Cytochrome b-c1 complex subunit 7 is a small component of respiratory complex III in mitochondria. The site addressed here centered on a helix near its N-terminus, with a face of aliphatic and aromatic side chains. The structures and binding outcomes described were all computed, and none came from an assay.

Target sequence: MASRAPVATGRLMLGFRKWYYNLSGFNKLGLMRDDTIYEDEDVKEAIRRLPEDLYNDRTFRMKRALDLSMKQQILPKDMWTKFDEDVPYLTPYVDEVVRERKEKEEWMKK

Starting minibinder, 94 residues: SDDADDGVDTDSPIFKRLYRRTLVMLRGWSLREQVRAFRAAKRYQRAFKAVLRRGDSDDEPEIRRFLPMIRAIIDALREIAKSDPRLARLLAAN

In the starting complex, the binder's second and third helices covered target Leu12, Met13, Phe16, Trp19, Tyr20 and Leu23. Beside this nonpolar strip, binder Glu62 formed salt bridges with target Arg17 and Arg33.

## Met69 to Ile

Changing Met69 to Ile, in the binder's third helix, strengthened predicted binding. Methionine had rested against target Tyr20, whereas isoleucine reached both Tyr20 and Phe16. The surrounding packing adjusted: binder Phe66 traded target Tyr20 for Met13, binder Ile73 picked up Tyr20, and binder Met25 met target Leu23. The branched, less flexible side chain probably fitted this aromatic surface more snugly. The variant became the best design so far.

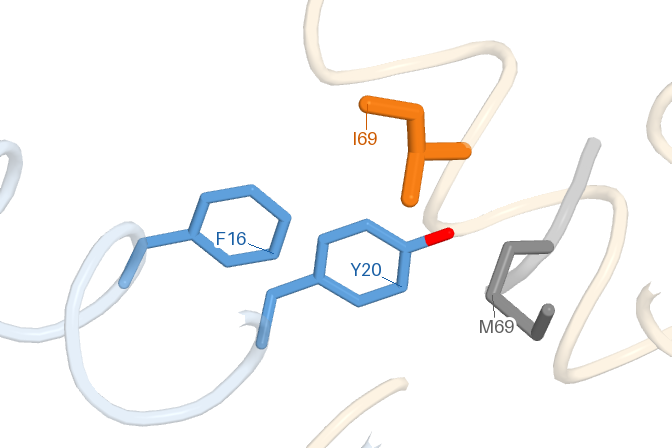
Met69 to Ile beside target Phe16 and Tyr20, with the old side chain in gray, the new one in orange and target residues in blue. These views use one predicted model apiece and draw its polar contacts as dashes; a bond that most other predictions lack is treated as absent in the text.

## Arg54 to Glu

Arg54 to Glu, in the binder's second helix, left predicted binding about the same and was not kept. Arginine had lain against target Val7, while glutamate found no lasting partner. Neither that contact nor the sign of the charge seemed to matter much.

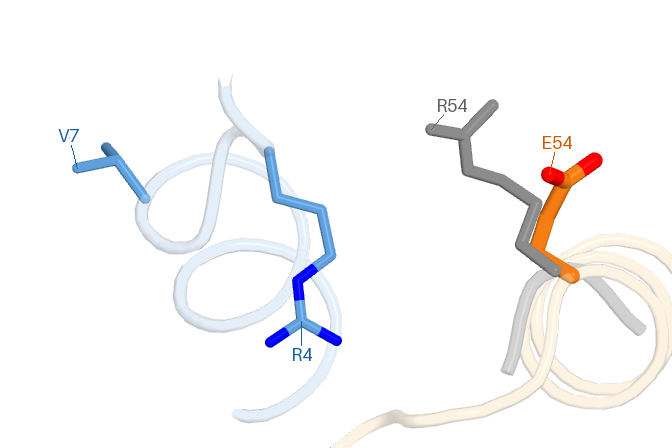
Arg54 to Glu, shown with target Arg4 and Val7.

## Asp56 to Leu

The binder loop substitution Asp56 to Leu was computed to be neutral and was set aside. Aspartate had only grazed target Pro6 and Val7, and leucine settled against target Arg4. Added nonpolar contact so near the end of the target chain apparently offered little.

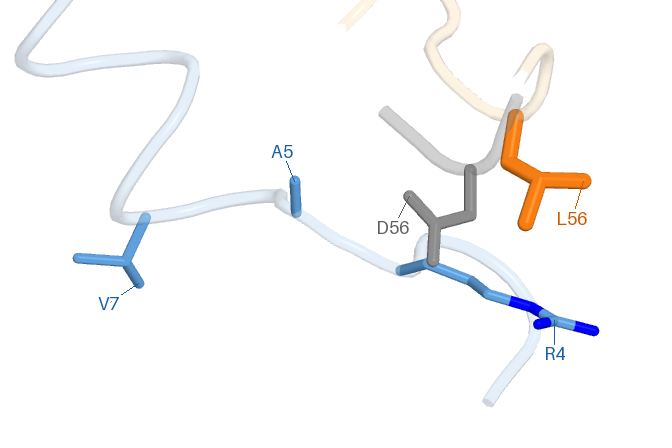
Asp56 to Leu, shown with target Arg4, Ala5 and Val7.

## Phe66 to Tyr

With Phe66 changed to Tyr in its third helix, the binder was about as likely to bind, by the model. Either ring sat against target Met13, Phe16 and Arg17, suggesting that the hydroxyl was accommodated without benefit. Elsewhere, binder Arg54 came into contact with target Arg4. Phenylalanine was retained.

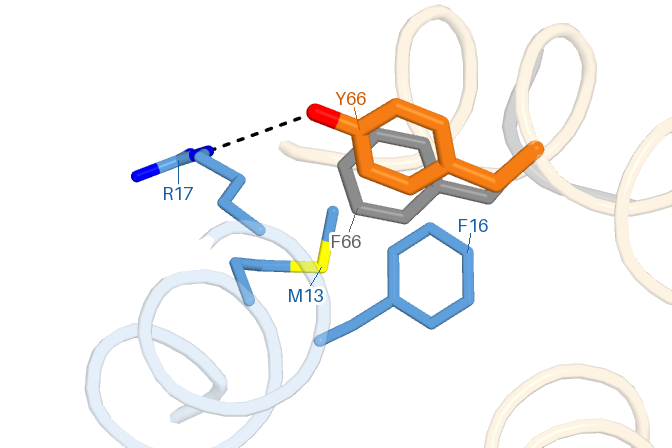
Phe66 to Tyr, shown with target Met13, Phe16 and Arg17.

## Tyr44 to Val

Tyr44 to Val, in the binder's second helix, brought a large predicted loss. Tyrosine had stretched across target Leu12, Gly15, Phe16 and Trp19 and hydrogen-bonded to the backbone of Gly15 and Phe16. The valine variant could not be placed reliably on the target and was dropped. A glycine leaves a hollow on a helix surface, and valine was probably too short to fill this one as the ring had.

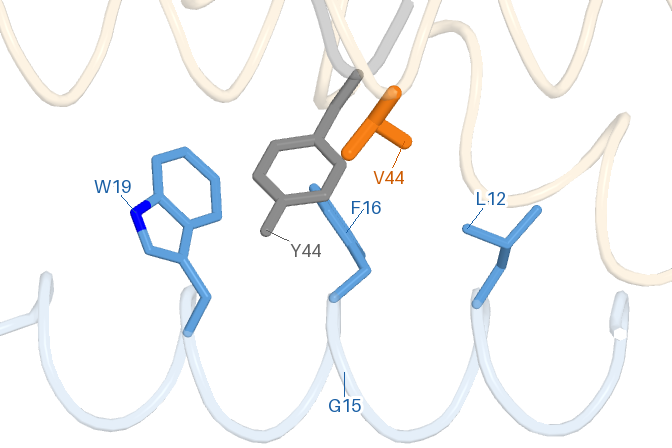
Tyr44 to Val, shown with target Leu12, Gly15, Phe16 and Trp19.

## Val24 to Ala

Trimming Val24 to Ala in the binder's first helix made little difference to expected affinity. Neither side chain was in sustained contact with the target, which may explain the tolerance. Valine stayed.

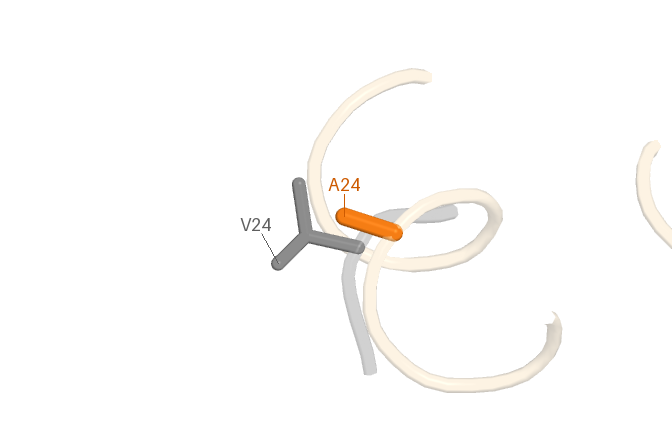
Val24 to Ala, with no target residue near enough to be drawn.

## Phe48 to Glu

Phe48 to Glu, in the binder's second helix, was computed to be highly unfavorable and was rejected. The phenyl ring had nestled among target Leu12, Met13 and Phe16, and with glutamate no dependable binding arrangement emerged. The likely cost was twofold: lost hydrophobic packing, and a carboxylate that would have to shed water to enter a nonpolar patch.

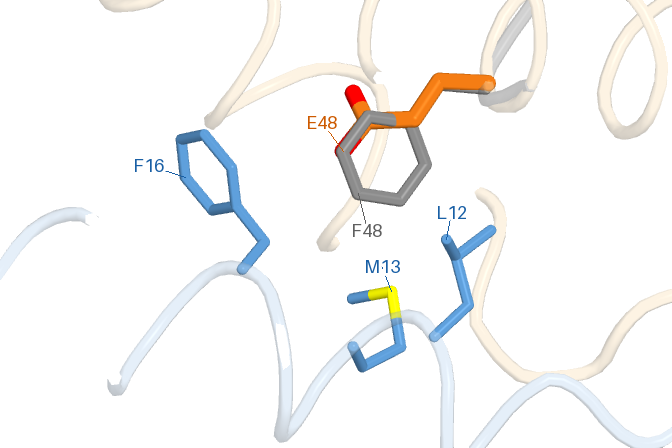
Phe48 to Glu, with the variant laid onto the earlier design's pose beside target Leu12, Met13 and Phe16.

## Ile63 to Phe

Predicted binding held steady when Ile63, in the binder's third helix, was changed to Phe. Isoleucine had touched only target Met13, while the ring also reached Thr9 and Leu12. Binder Asp59 meanwhile lost its contact with Met13, so the wider reach may simply have redistributed the packing. The substitution was not adopted.

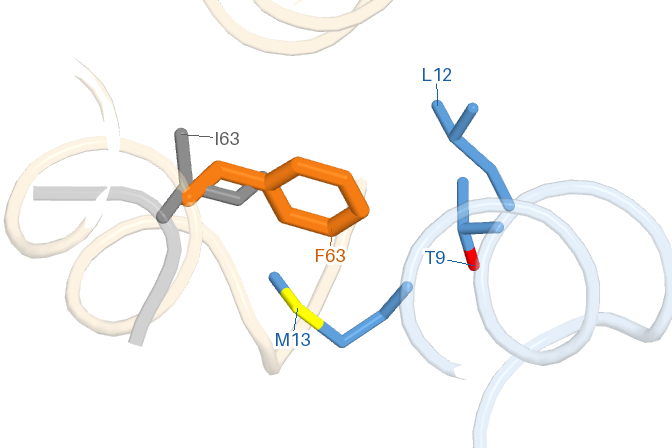
Ile63 to Phe, shown with target Thr9, Leu12 and Met13.

## Tyr44 to Phe

Binder Tyr44 to Phe gave neither a predicted gain nor a loss, and tyrosine remained. Phenylalanine preserved the packing against target Leu12, Gly15, Phe16 and Trp19 but gave up the backbone hydrogen bonds. Taken with the valine variant, this suggested that the position depended on its aromatic ring and could spare the hydroxyl.

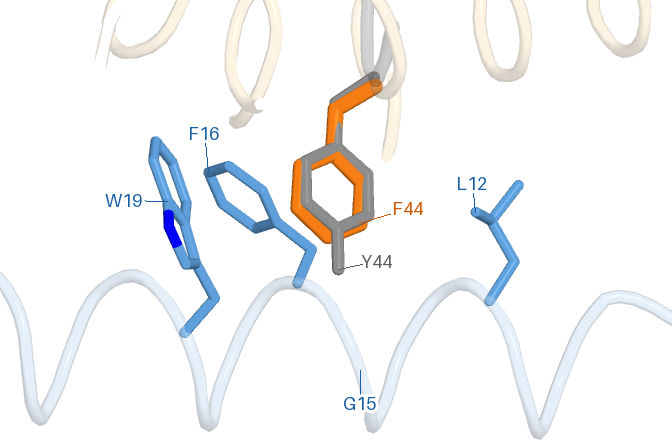
Tyr44 to Phe, shown with target Leu12, Gly15, Phe16 and Trp19.

## Asp59 to Asn

Asp59 to Asn, in the loop before the binder's third helix, was not expected to alter affinity and was not kept. Aspartate had hydrogen-bonded to target Thr9 and leaned on Met13. Asparagine touched both without that bond, implying that the charge and the bond contributed little on balance.

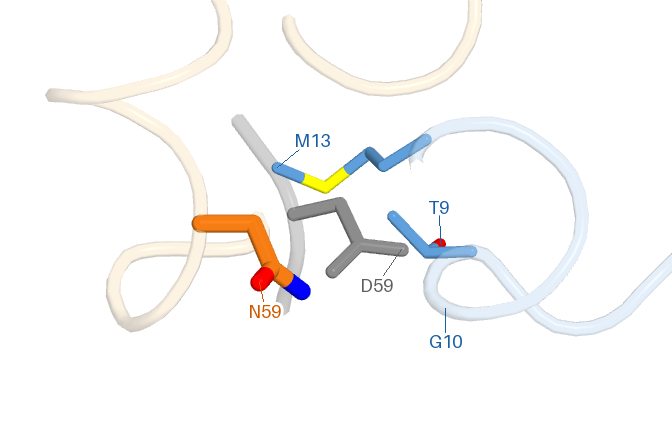
Asp59 to Asn, shown with target Thr9, Gly10 and Met13.

## Trp29 to Lys

Trp29 to Lys, in the loop after the binder's first helix, made predicted binding much stronger. Tryptophan had simply rested on target Leu23, whereas lysine kept that contact and added a hydrogen bond to its backbone. The binder also shifted, bringing its first helix against another part of the target: binder Ile14 met target Tyr38 and Lys44, and binder Leu18 met Tyr38.

Lysine offers a slender nonpolar stem tipped with a hydrogen-bond donor, which may suit the free carbonyls near the end of a helix. The gain plausibly reflected both this local fit and the broader interface. This variant, which also carried Ile69, became the best design so far.

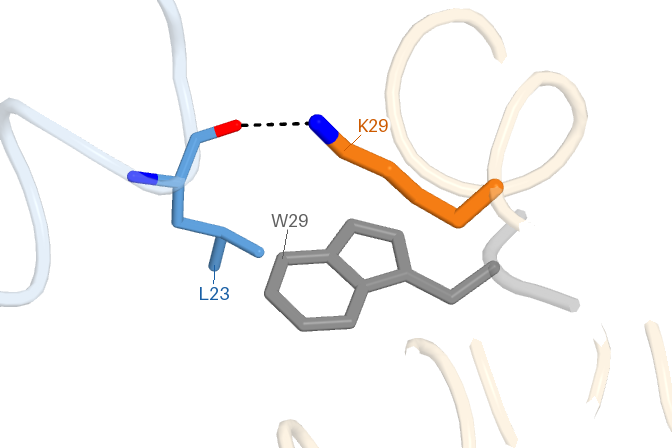
Trp29 to Lys, shown with target Leu23.

## Arg65 to Tyr

Changing Arg65 to Tyr in the binder's third helix was expected to reduce affinity. In the best design so far, arginine lay along target Tyr38, Asp40 and Val43 and formed a salt bridge with Asp40. Tyrosine held none of these contacts, and the binder moved, separating its Ile14 and Leu18 from the patch around target Tyr38. Binder Lys29 also came near the like charge of target Lys28. Arginine, which was retained, appeared to help secure that patch.

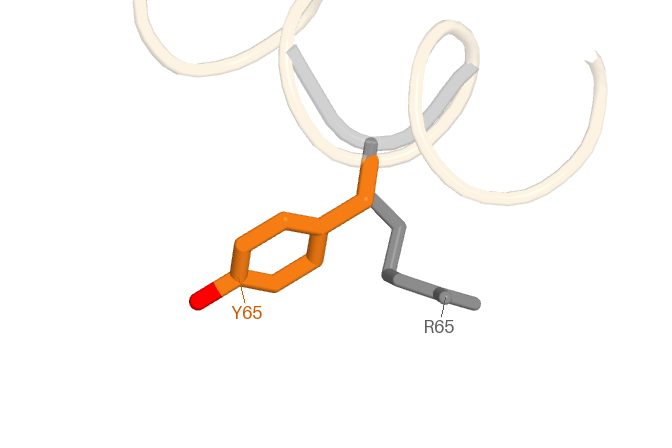
Arg65 to Tyr, with the old binder laid onto the new pose and no target residue near enough to be drawn.

## Met25 to Val

Met25 to Val, in the binder's first helix, had no appreciable computed effect. Methionine had packed against target Leu23 and Ser24, which the shorter valine only brushed, so close contact here seemed dispensable. The best design so far kept methionine.

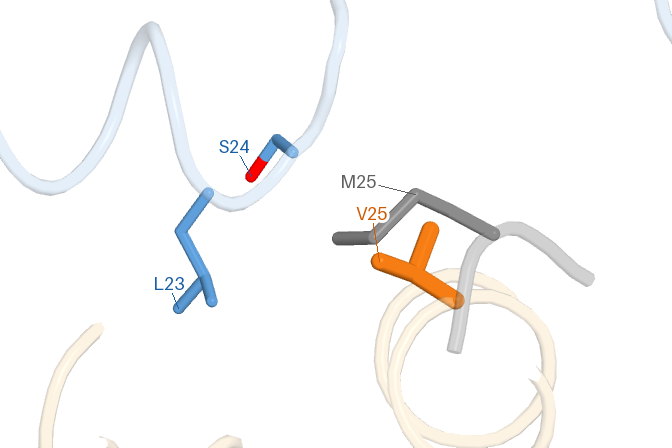
Met25 to Val, shown with target Leu23 and Ser24.

## Ala47 to Asp

Ala47 to Asp, in the second helix, made the binder less likely to bind, by the model. Both side chains touched target Leu12, but with aspartate the binder repositioned. Its Val51, Ser57 and Asp59 engaged target Thr9, while its Ile14 lost target Lys44 and its Arg65 lost target Tyr38. A larger, charged group was probably a poor neighbor for the leucine, and alanine was kept.

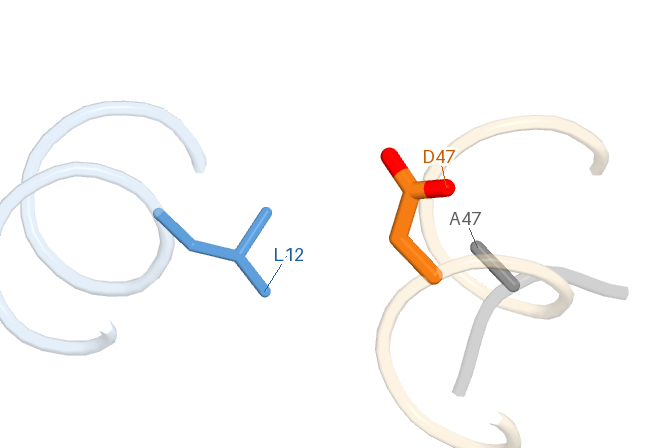
Ala47 to Asp, shown with target Leu12.

## Pro68 to Arg

Predicted binding was weaker after Pro68, in the binder's third helix, was changed to Arg. Arginine maintained proline's contact with target Tyr38 and even added a hydrogen bond to it. However, the pose changed, parting binder Ile14 from Tyr38 and binder Pro61 from target Val98. The new bond apparently did not repay the packing lost in making room for a long side chain. Proline stayed.

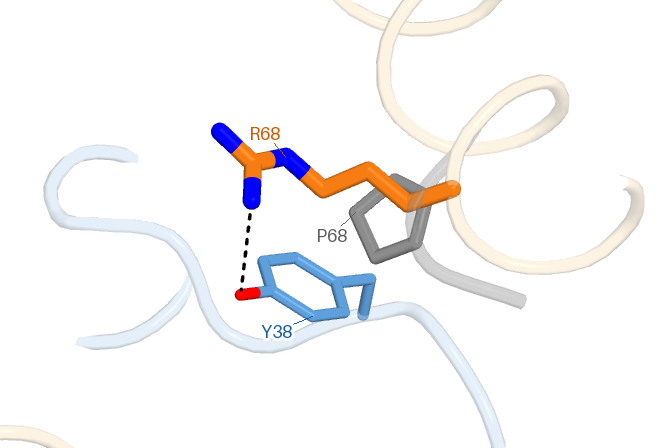
Pro68 to Arg, shown with target Tyr38.

## Arg65 to Trp

Binder Arg65 to Trp produced a large predicted loss and was discarded. Like tyrosine, tryptophan had no persistent target contact, forfeiting the salt bridge to target Asp40 and the packing on Tyr38 and Val43. Binder Ile14 left target Lys44, binder Pro61 left target Val98, and binder Arg54 approached the like-charged target Arg4. New contacts with target Val7 and Thr9 did not compensate. Both aromatic variants pointed to a need for arginine's charge and flexible reach.

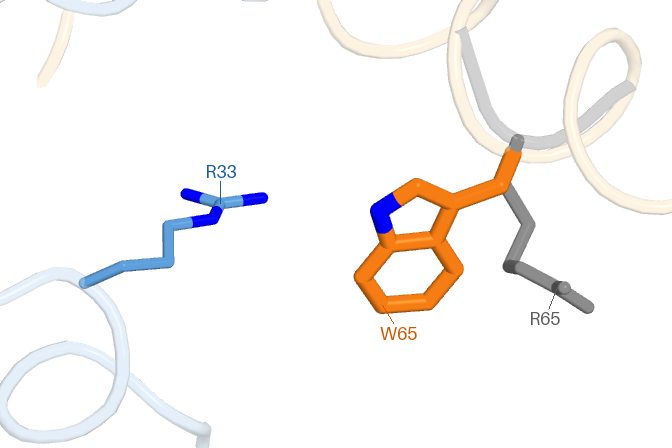
Arg65 to Trp, with the old binder laid onto the new pose and target Arg33 drawn.

## Asp9 to Tyr

Asp9 to Tyr, in the binder's N-terminal loop, was computed to be strongly unfavorable and was not carried forward. Neither residue had a steady partner on the target, yet the binder shifted. Its Ile14 and Leu18 lost their contacts around target Tyr38, while its Ile14, Phe15 and Arg17 met target Met62, Tyr38 and Leu66, respectively. The contacts at position 9 did not explain the move.

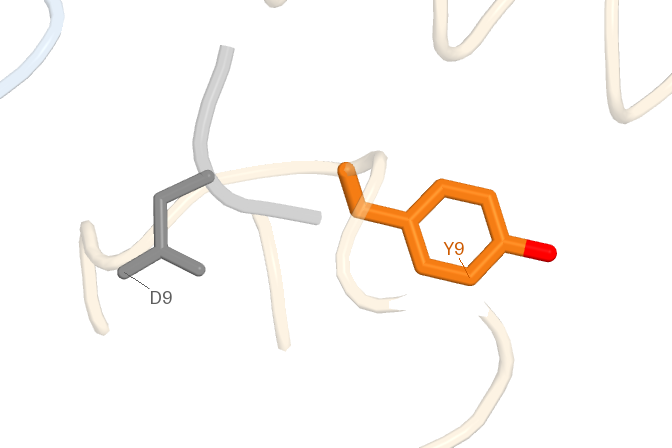
Asp9 to Tyr, with the old binder laid onto the new pose and no target residue near enough to be drawn.

## The final design

The best design overall combined Met69 to Ile with Trp29 to Lys, and its predicted binding was far stronger than that of the start, with a confidently modelled interface.

Final sequence: SDDADDGVDTDSPIFKRLYRRTLVMLRGKSLREQVRAFRAAKRYQRAFKAVLRRGDSDDEPEIRRFLPIIRAIIDALREIAKSDPRLARLLAAN

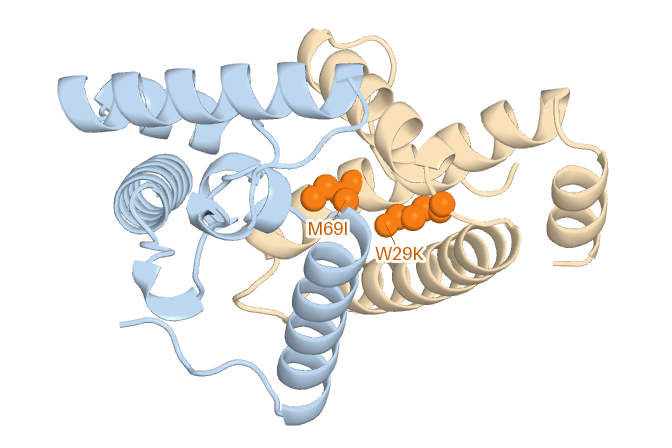
The whole final complex, with the target in pale blue, the binder in pale orange and the side chains that differ from the start as orange spheres.

## What the target wants from a binder

The predictions favored nonpolar cover for the target helix from Leu12 to Leu23. On the binder, this meant an aromatic ring at position 44 over target Gly15, with Tyr or Phe serving about equally, along with hydrophobic Phe48, small Ala47 and branched Ile69. At the end of that strip, they preferred lysine to tryptophan at binder position 29, where it could hydrogen-bond to the backbone of target Leu23.

They also favored engaging the patch around target Tyr38, with binder Arg65 paired to target Asp40, compact Pro68 beside the tyrosine, and binder Ile14 and Leu18 packed alongside. The binder changes to avoid were acidic residues at 47 or 48, a short side chain at 44, aromatics at 65, arginine at 68 and, for unclear reasons, tyrosine at 9. Extra contacts near the target's N-terminus brought no predicted gain, and every variant that loosened the hold on the Tyr38 patch was predicted to bind more weakly.